# Redesigning an antibody against an acyl carrier protein, change by change

The target is an acyl carrier protein from Actinomycetes, a member of the family of small proteins that carry growing acyl chains during biosynthesis. The binder is an antibody Fv, with one heavy and one light variable domain.

Target: MDGNTIERRTDRLETLRGMIAAVLEIEPEELTDEGQFGEEYDADSLSAIEILSRIDKEFGVEIPTAEVERMDNLVHVYDIVAEYAHWDAR

Starting antibody, heavy then light: VH: EVQLVESGGGLVQPGGSLRLSCAASGFTLSRNPMHWVRQAPGKGLEWVAYIYPYYKLIYYADSVKGRFTISADTSKNTAYLQMNSLRAEDTAVYYCARNFLLEGGRARVLDYWGQGTLVTVSS VL: DIQMTQSPSSLSASVGDRVTITCRASQSIKDRLAWYQQKPGKAPKLLIYSASTLQSGVPSRFSGSRSGTDFTLTISSLQPEDFATYYCQQYLTAKSLTFGQGTKVEIK

In silico complex, binder last:
């Protein structure tokens, strides 16, 4: 990955971290890249739906609700958004 | 040296507006959450509002939602509290305080406080 | 809405006394509780966070403990500079912080 691709990935990941932290009502620093939403932060299905809504508003990406089962940590959310938004650097 | 300085307090009539400022030095406001906390004369502490500028996170106490707006100008390292539709029960000393994050954000403590600025809402 | 109930609301004590202040949360807040000291005309000062961790520079006569939703601040031997009002504060979520109503410690 070149420096521009790494910078874009970092910016996008941190945007998602802040967004998910707001939904979970935690500080962004509490949300690790691989931290399990349900186990570590008490997330439920309503949290996942709210996250999808915020992703659509922020990135203009409509993600099917079937993907909620895969949205169990920050990195997995990033990968799903990158897939549907067709980001060039994964 | 970490320092927080509030200003903008004063006397205002019910229904009026006032804007408080919190000038920060010794740390970068963009990367550190901060709070407004108020204390009515002879009473206890009441949390008012929170801002984390980098992540654009903002929260309010229910007692002020819809009337108060917290914001930050990171180029001036200054936070603001715009207070509208003021009521007598908003009379208080208003403190700004730094949210010092320890233990990966699990310890959210107010480690530095300003001197406070008095807001009096009276006819 | 998490309520923090402090007791007593005030107490009188002499220099050298052991002082205990209690704070009860209306629901579990884990160990996400801080204690502050406030002297007249001054801003609060952080004493303890995470229920029992002493802030740097705070004398070792201060200690904190937790039993379920009950939290205790103890001053093992009260000093003249400890006459103040003490507040607990919960920080379970980033969205909301709640203070207890305060406990005033006065000279007997």

Residues are numbered sequentially along each chain, so these are not standard antibody numbers. The structures and the outcomes below are both computed by a structure prediction model, and no experiment has confirmed any of them.

## The site

The antibody sits on an acidic patch. Target residues E25, I26 and E27 form a loop, flanked by helical residues E14, R17, G18 and A22 on one side and P28, E29 and E30 on the other. In the starting model, heavy Y50, Y52, Y55 and L57 cover E27, P28, E29 and the E14/G18/A22 helix. Heavy R108 and light R32 form salt bridges with E30, while light T93, A94 and K95 line up along E25.

Each mutant below is built on the baseline, meaning the best design so far, and is compared with it.

## Heavy Y52W and G105L

Heavy Y52, in CDR-H2, packs against target P28 and E29 and hydrogen-bonds to E29. Heavy G105, in CDR-H3, only grazes E27, E29 and E30. This mutant makes both larger and more hydrophobic.

As far as binding the target goes, Y52W with G105L is predicted to be strongly detrimental, so the baseline stays. The model can't place either new side chain with confidence. Tryptophan is bulkier than tyrosine and lacks its hydroxyl, which may be part of the problem, but the two changes can't be separated.

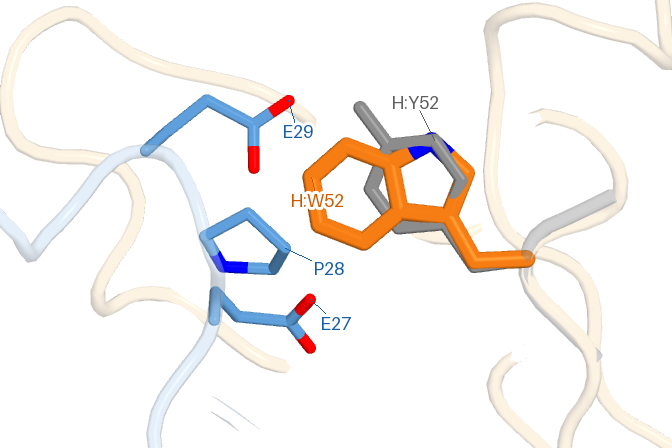
Heavy Y52W laid onto the earlier design's pose, with the old side chain in gray, the new one in orange and target residues E27, P28 and E29 in blue. These views use one predicted model apiece and draw its polar contacts as dashes; a bond that most other predictions lack is treated as absent in the text.

## Heavy Y55I, Y59W and G105D

Heavy Y55 hydrogen-bonds to target E14 and packs on E14, G18 and P28. Heavy Y59 is at the edge, near A22, and G105 again sits lightly over the glutamates.

When you put these three changes into the binder, predicted affinity for the target falls sharply. The baseline is unchanged. No reliable placement emerges for the new residues. Isoleucine has neither the ring nor the hydroxyl of Y55, and an aspartate near glutamates probably adds repulsion.

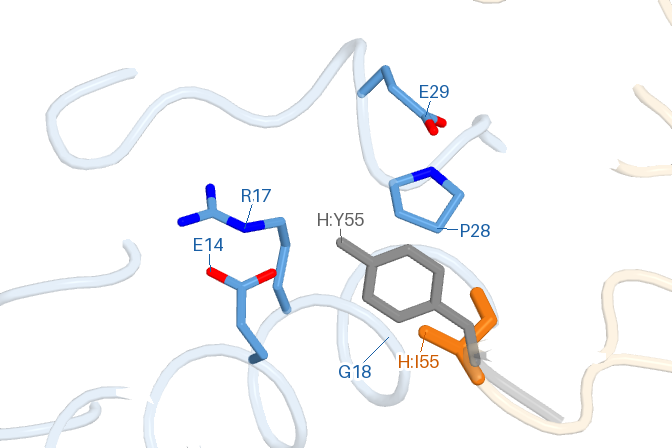
Heavy Y55I laid onto the earlier design's pose, beside target residues E14, G18 and P28.

## Heavy N99R and G104A

Both positions are in CDR-H3. Heavy N99 makes only slight contact with target E27, while the backbone of G104 hydrogen-bonds with the backbone of E30.

Tried N99R with G104A; binding to the target rises, per model. This mutant becomes the new baseline. R99 now packs on E27 and forms a salt bridge with it, whereas A104 no longer holds E30. The likely reason is charge: a positive arginine suits an acidic surface, and that may outweigh the lost backbone bond.

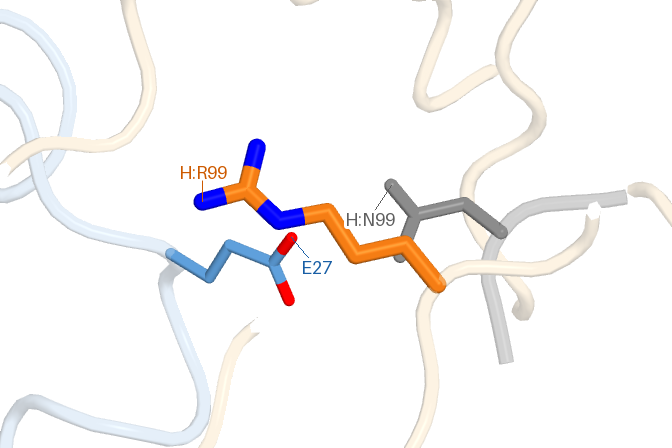
Heavy N99R next to target residue E27.

## Heavy Y52D and R108Y, light A94G

Heavy Y52 still packs on target P28 and E29 and hydrogen-bonds to E29. Heavy R108 packs on E27 and pairs with E30. Light A94, in CDR-L3, packs on I26 and makes a backbone-to-backbone hydrogen bond with E25.

The combined change seems to hurt badly, by the model's estimate, and the baseline carries on as before. None of the three new residues gets a dependable position. Two of the changes work against the target's charge: D52 brings a negative group to E29, and Y108 gives up a positive one near E30.

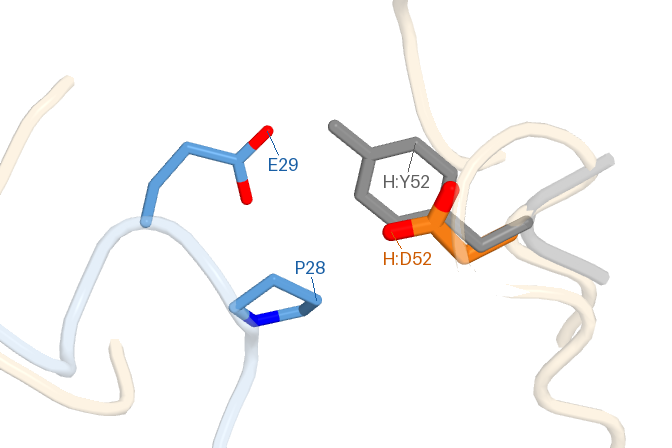
Heavy Y52D laid onto the earlier design's pose, facing target residues P28 and E29.

## Heavy A104N, light A94N and S96R

Heavy A104 and light S96 have no steady contact with the target. Light A94 keeps its packing on I26 and its backbone bond with E25.

If the binder undergoes these changes, its complex with the target is predicted to form more readily. All three are kept in the new baseline. Light N94 retains the backbone bond to E25, adds a side-chain hydrogen bond to the backbone of I26, and packs on both I26 and E27. N104 and R96 still touch nothing steadily. The polar asparagine at light 94 is the plausible contributor, though the mutant doesn't isolate it.

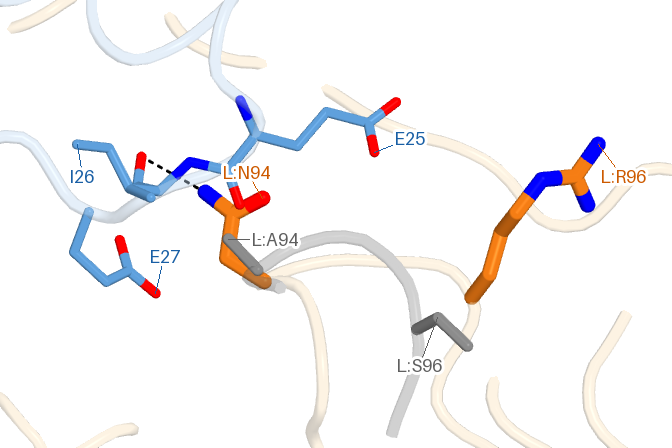
Light A94N and S96R near target residues E25, I26 and E27.

## Heavy Y50L and Y52Q

Heavy Y50 packs on target E27 and hydrogen-bonds to it. Its neighbor Y52 does the same with E29, and also packs on P28.

As far as binding the target goes, this pair is predicted to be highly detrimental, and the baseline holds its place. Neither replacement settles into a trustworthy pose. Leucine can't hydrogen-bond through its side chain, and glutamine has no aromatic ring, so each drops part of what tyrosine offers.

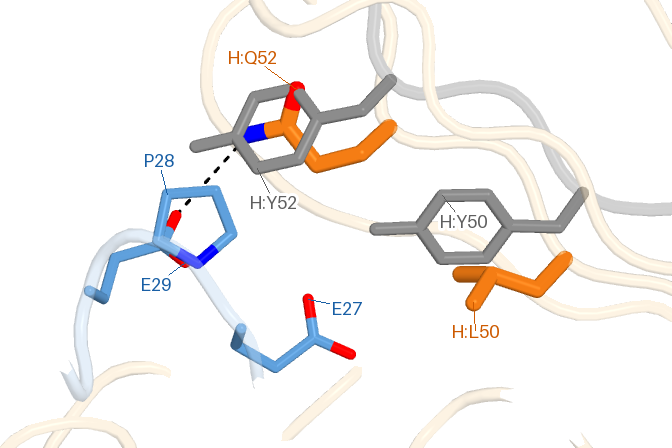
Heavy Y50L and Y52Q beside target residues E27, P28 and E29.

## Heavy L101A, light K95N

Heavy L101 packs on target E29. Light K95 packs on E25 and forms a salt bridge with it.

When you put both changes into the binder, predicted affinity for the target rises. This mutant is the new baseline. A101 makes no steady contact, and N95 replaces the salt bridge with a hydrogen bond to E25 while still packing there. Elsewhere, light N94 gains a hydrogen bond to E27, and heavy R106 packs on E30, though R108 no longer packs on E27. The contacts don't settle why losing a salt bridge and a leucine should pay off.

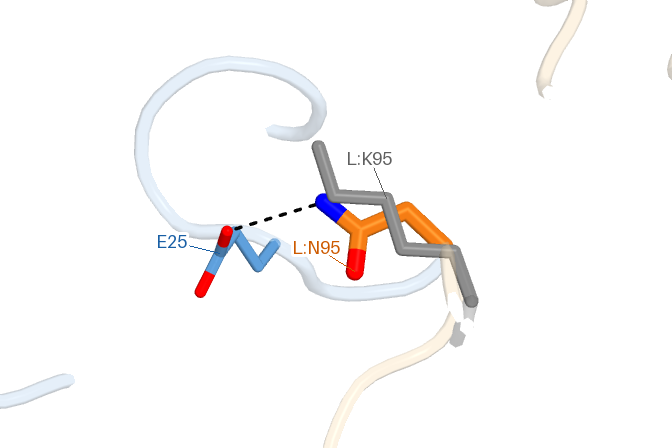
Light K95N at target residue E25.

## Heavy M34I, light N94G

Heavy M34 has no steady target contact. Light N94 now has a full set: a backbone bond with E25, side-chain bonds to E27 and the backbone of I26, and packing on I26 and E27.

Tried M34I with N94G; binding to the target drops steeply, per model. The baseline is kept. G94 only skims the target, and I34 remains out of contact. Light K30 also loses its salt bridge with D42, even as light R32 gains one with E30. Glycine has no side chain to replace asparagine's contacts, which probably matters here.

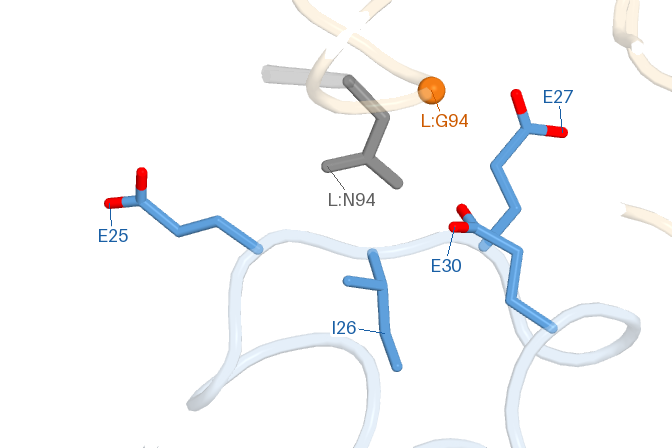
Light N94G beside target residues E25, I26, E27 and E30.

## Heavy R99E, light N94S and N95R

Heavy R99 packs on target E27 and now forms salt bridges with both E27 and E29. Light N94 has the contacts just described, and light N95 packs on and hydrogen-bonds to E25.

These changes seem to hurt a great deal in the prediction, so the baseline doesn't move. The model is unsure where any of the new residues go. R99E is the easiest to read: it swaps an attractive charge for a repulsive one beside two glutamates.

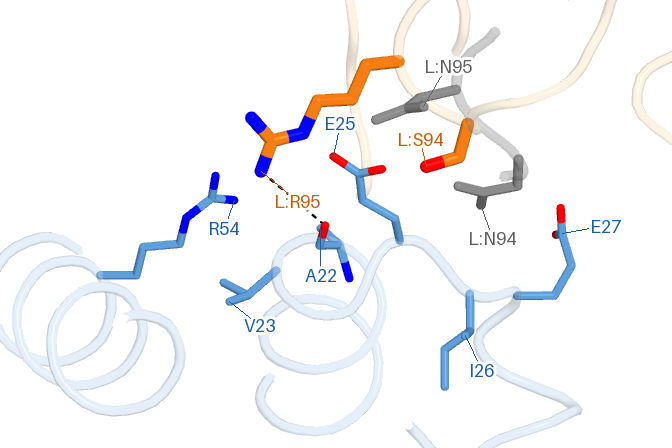
Light N94S and N95R near target residues E25, I26 and E27.

## Heavy Y52E, Y54R and N104S

Heavy Y52 makes its usual contacts with target P28 and E29. Y54 comes close to E14 without much contact, and N104 does likewise with E29 and E30.

If the binder undergoes these changes, its complex with the target is expected to form far less readily. The baseline survives. All three new side chains lack a confident position. E52 loses the aromatic ring and puts a negative charge near E29, a likely source of repulsion.

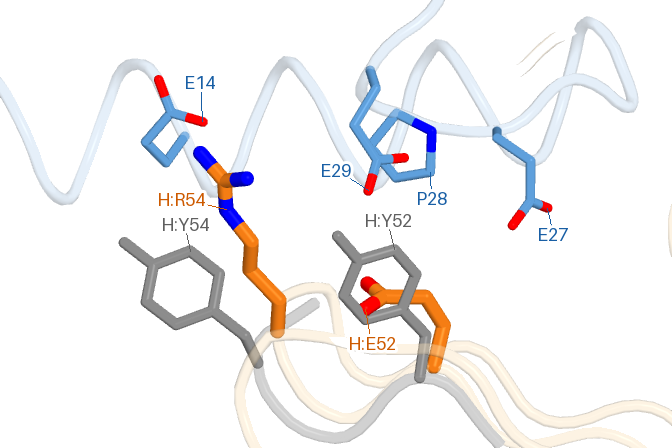
Heavy Y52E and Y54R laid onto the earlier design's pose, near target residues E14, P28 and E29.

## Heavy L57V and G105H, light T93H

Heavy L57 packs on target P28, light T93 packs on E25, and heavy G105 stays a marginal neighbor of the glutamates.

As far as binding the target goes, this trio is predicted to be severely detrimental, leaving the baseline in place. V57 loses P28 and only brushes G18, while H93 still packs on E25. Heavy Y55 and R106 also lose their packing on R17 and E30. Valine is shorter than leucine, which may explain the gap at P28.

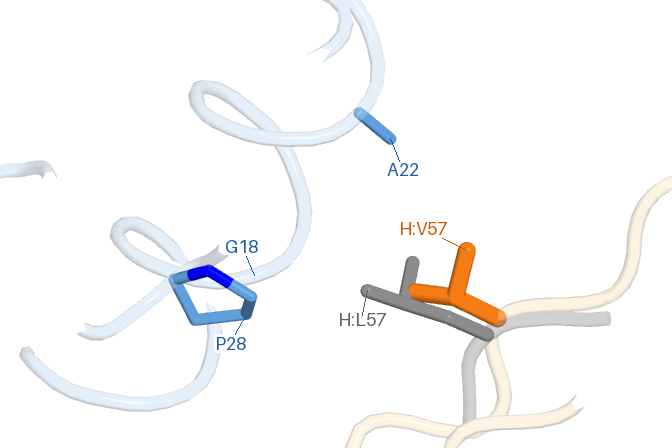
Heavy L57V beside target residues G18, A22 and P28.

## Heavy Y59I, light N94Y and N95R

Heavy Y59 lies lightly against target A22. Light N94 and N95 supply hydrogen bonds along E25, I26 and E27.

When you put these changes into the binder, predicted affinity for the target falls heavily. The baseline is retained. Y94 packs on all three loop residues but forms none of asparagine's hydrogen bonds, and R95 has no steady contact despite its positive charge. Packing alone seems a poor substitute for those polar contacts.

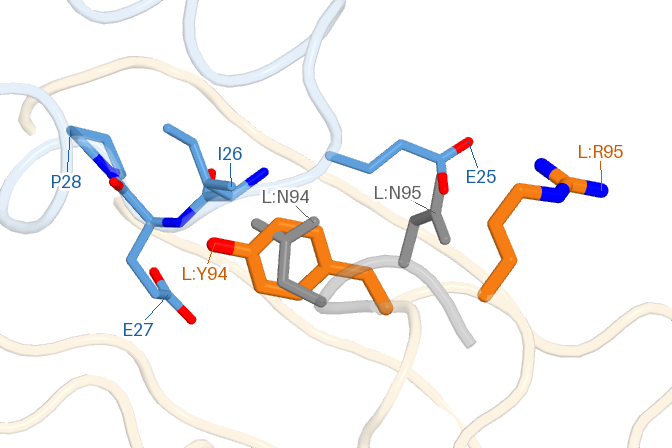
Light N94Y and N95R against target residues E25, I26 and E27.

## Heavy Y55F and Y59R

Heavy Y55 hydrogen-bonds to target E14 and packs on E14, R17, G18 and P28. Y59 is still peripheral, near A22.

Tried Y55F with Y59R; binding to the target drops by a wide margin, per model. The baseline remains. F55 keeps G18 and P28 but loses E14 and R17, while R59 gains a hydrogen bond to the backbone of A22. Phenylalanine is tyrosine without the hydroxyl, so the missing bond to E14 is a reasonable suspect.

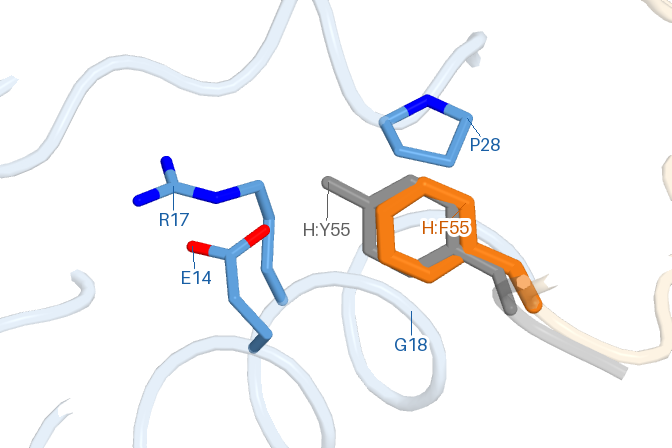
Heavy Y55F beside target residues E14, R17, G18 and P28.

## Heavy G105Y and R106K, light T93K

Heavy R106 packs on target E30, light T93 packs on E25, and G105 has only faint contact with the glutamates.

The combined change seems to hurt, according to the model, though less drastically than many others here. The baseline is not replaced. Y105 packs on E30 and K93 adds a salt bridge with E25, but K106 loses its steady contact. The gains look useful on paper, and the contacts don't fully explain why they fall short.

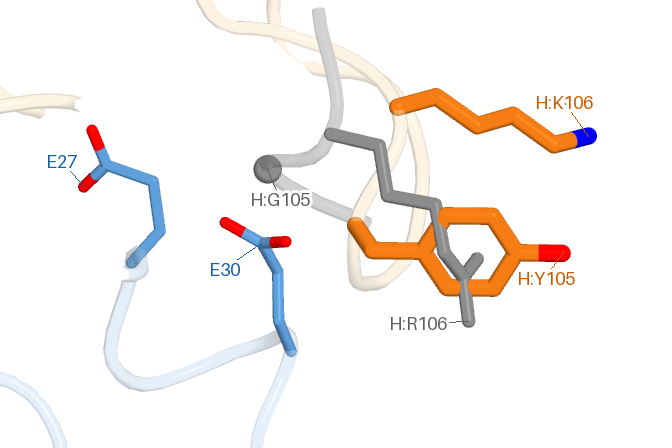
Heavy G105Y and R106K near target residues E27 and E30.

## Heavy Y55V and Y59I

Heavy Y55 has the same contacts with target E14, R17, G18 and P28, and Y59 the same light touch at A22.

If the binder undergoes this pair of changes, its complex with the target is predicted to form much less readily. The baseline stands. Neither residue is placed with any certainty. Valine is small and nonpolar, so it can supply neither tyrosine's ring nor its hydrogen bond.

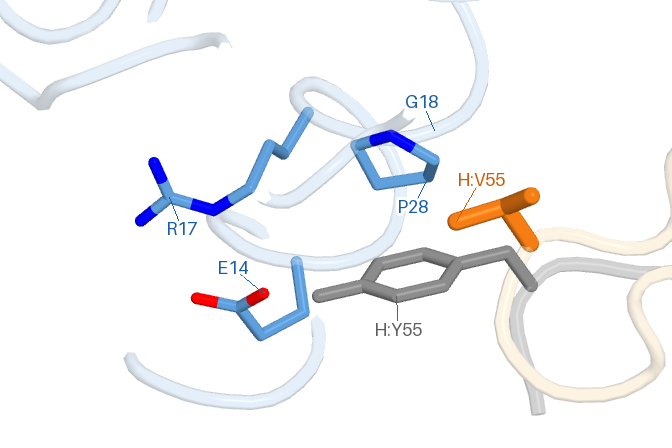
Heavy Y55V laid onto the earlier design's pose, with target residues E14, R17, G18 and P28.

## Heavy Y50I and N104S

Heavy Y50 packs on and hydrogen-bonds to target E27. N104 sits loosely near E29 and E30.

As far as binding the target goes, the pair is predicted to be markedly detrimental, and the baseline persists. The model commits to no position for either residue. Isoleucine's side chain can't make the hydrogen bond to E27, which is probably one cost.

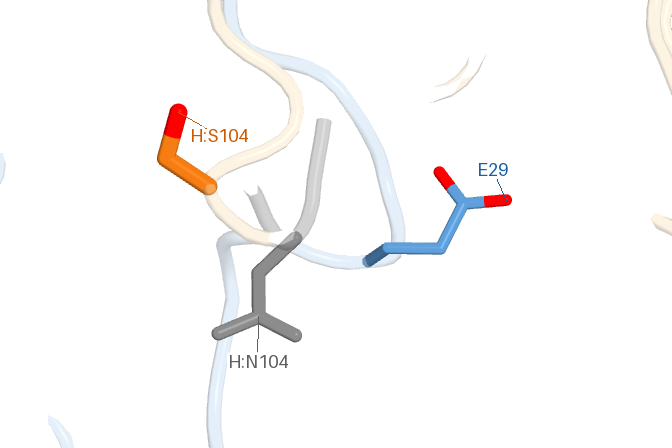
Heavy N104S near target residue E29.

## Heavy P33L and L57N

Heavy P33, in CDR-H1, barely meets target E27. L57 packs on P28.

When you put both changes into the binder, predicted affinity for the target falls a long way, so this mutant is set aside too. Neither new side chain finds a confident place. Asparagine is polar where leucine offered a greasy surface to P28, a likely mismatch.

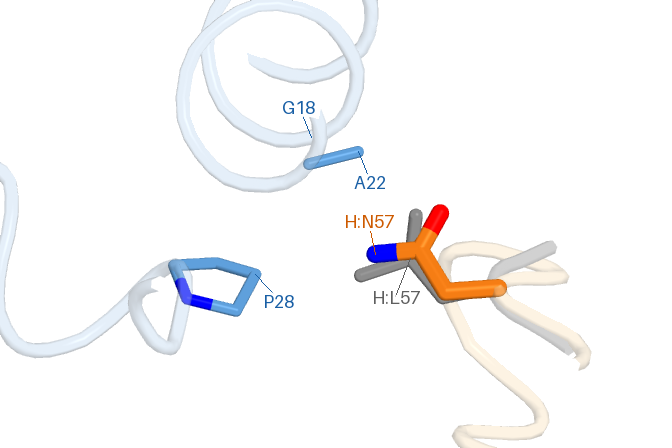
Heavy L57N beside target residues G18, A22 and P28.

## The final design

The best design overall is the mutant that introduced heavy L101A and light K95N, on top of the earlier gains. Against the start it carries heavy N99R, L101A and G104N, and light A94N, K95N and S96R. It is predicted to bind far better than the starting antibody, with a confidently modelled interface.

Final antibody, heavy then light: VH: EVQLVESGGGLVQPGGSLRLSCAASGFTLSRNPMHWVRQAPGKGLEWVAYIYPYYKLIYYADSVKGRFTISADTSKNTAYLQMNSLRAEDTAVYYCARRFALENGRARVLDYWGQGTLVTVSS VL: DIQMTQSPSSLSASVGDRVTITCRASQSIKDRLAWYQQKPGKAPKLLIYSASTLQSGVPSRFSGSRSGTDFTLTISSLQPEDFATYYCQQYLTNNRLTFGQGTKVEIK

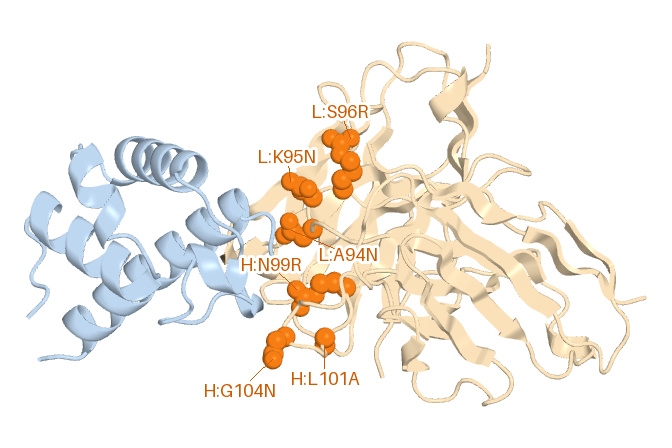
The whole final complex, with the target in pale blue, the antibody in pale orange and the side chains that differ from the start as orange spheres.

## What this target wants from a binder

The predictions favor keeping the heavy-chain tyrosines at 50, 52 and 55. Each combines an aromatic ring with a hydrogen bond to a glutamate (E27, E29 and E14 respectively), and every mutant that replaced one fared far worse. Heavy 57 appears to want leucine's greasy bulk against P28, as valine and asparagine both came with large losses.

Positive charge suits the acidic patch when it is well placed. Arginine at heavy 99 reaches E27 and E29, and glutamate there looks like a choice to avoid. More charge is not automatically better: light 95 does well as asparagine, and arginine there appears only in losing mutants.

Light 94 favors asparagine, whose small polar side chain bonds to the E25–E27 loop. Glycine, serine and tyrosine all came with large losses. Heavy G105 is best left alone on this evidence, since every mutant that changed it did worse.

Every mutant here combined changes, so these lessons describe patterns rather than isolated effects.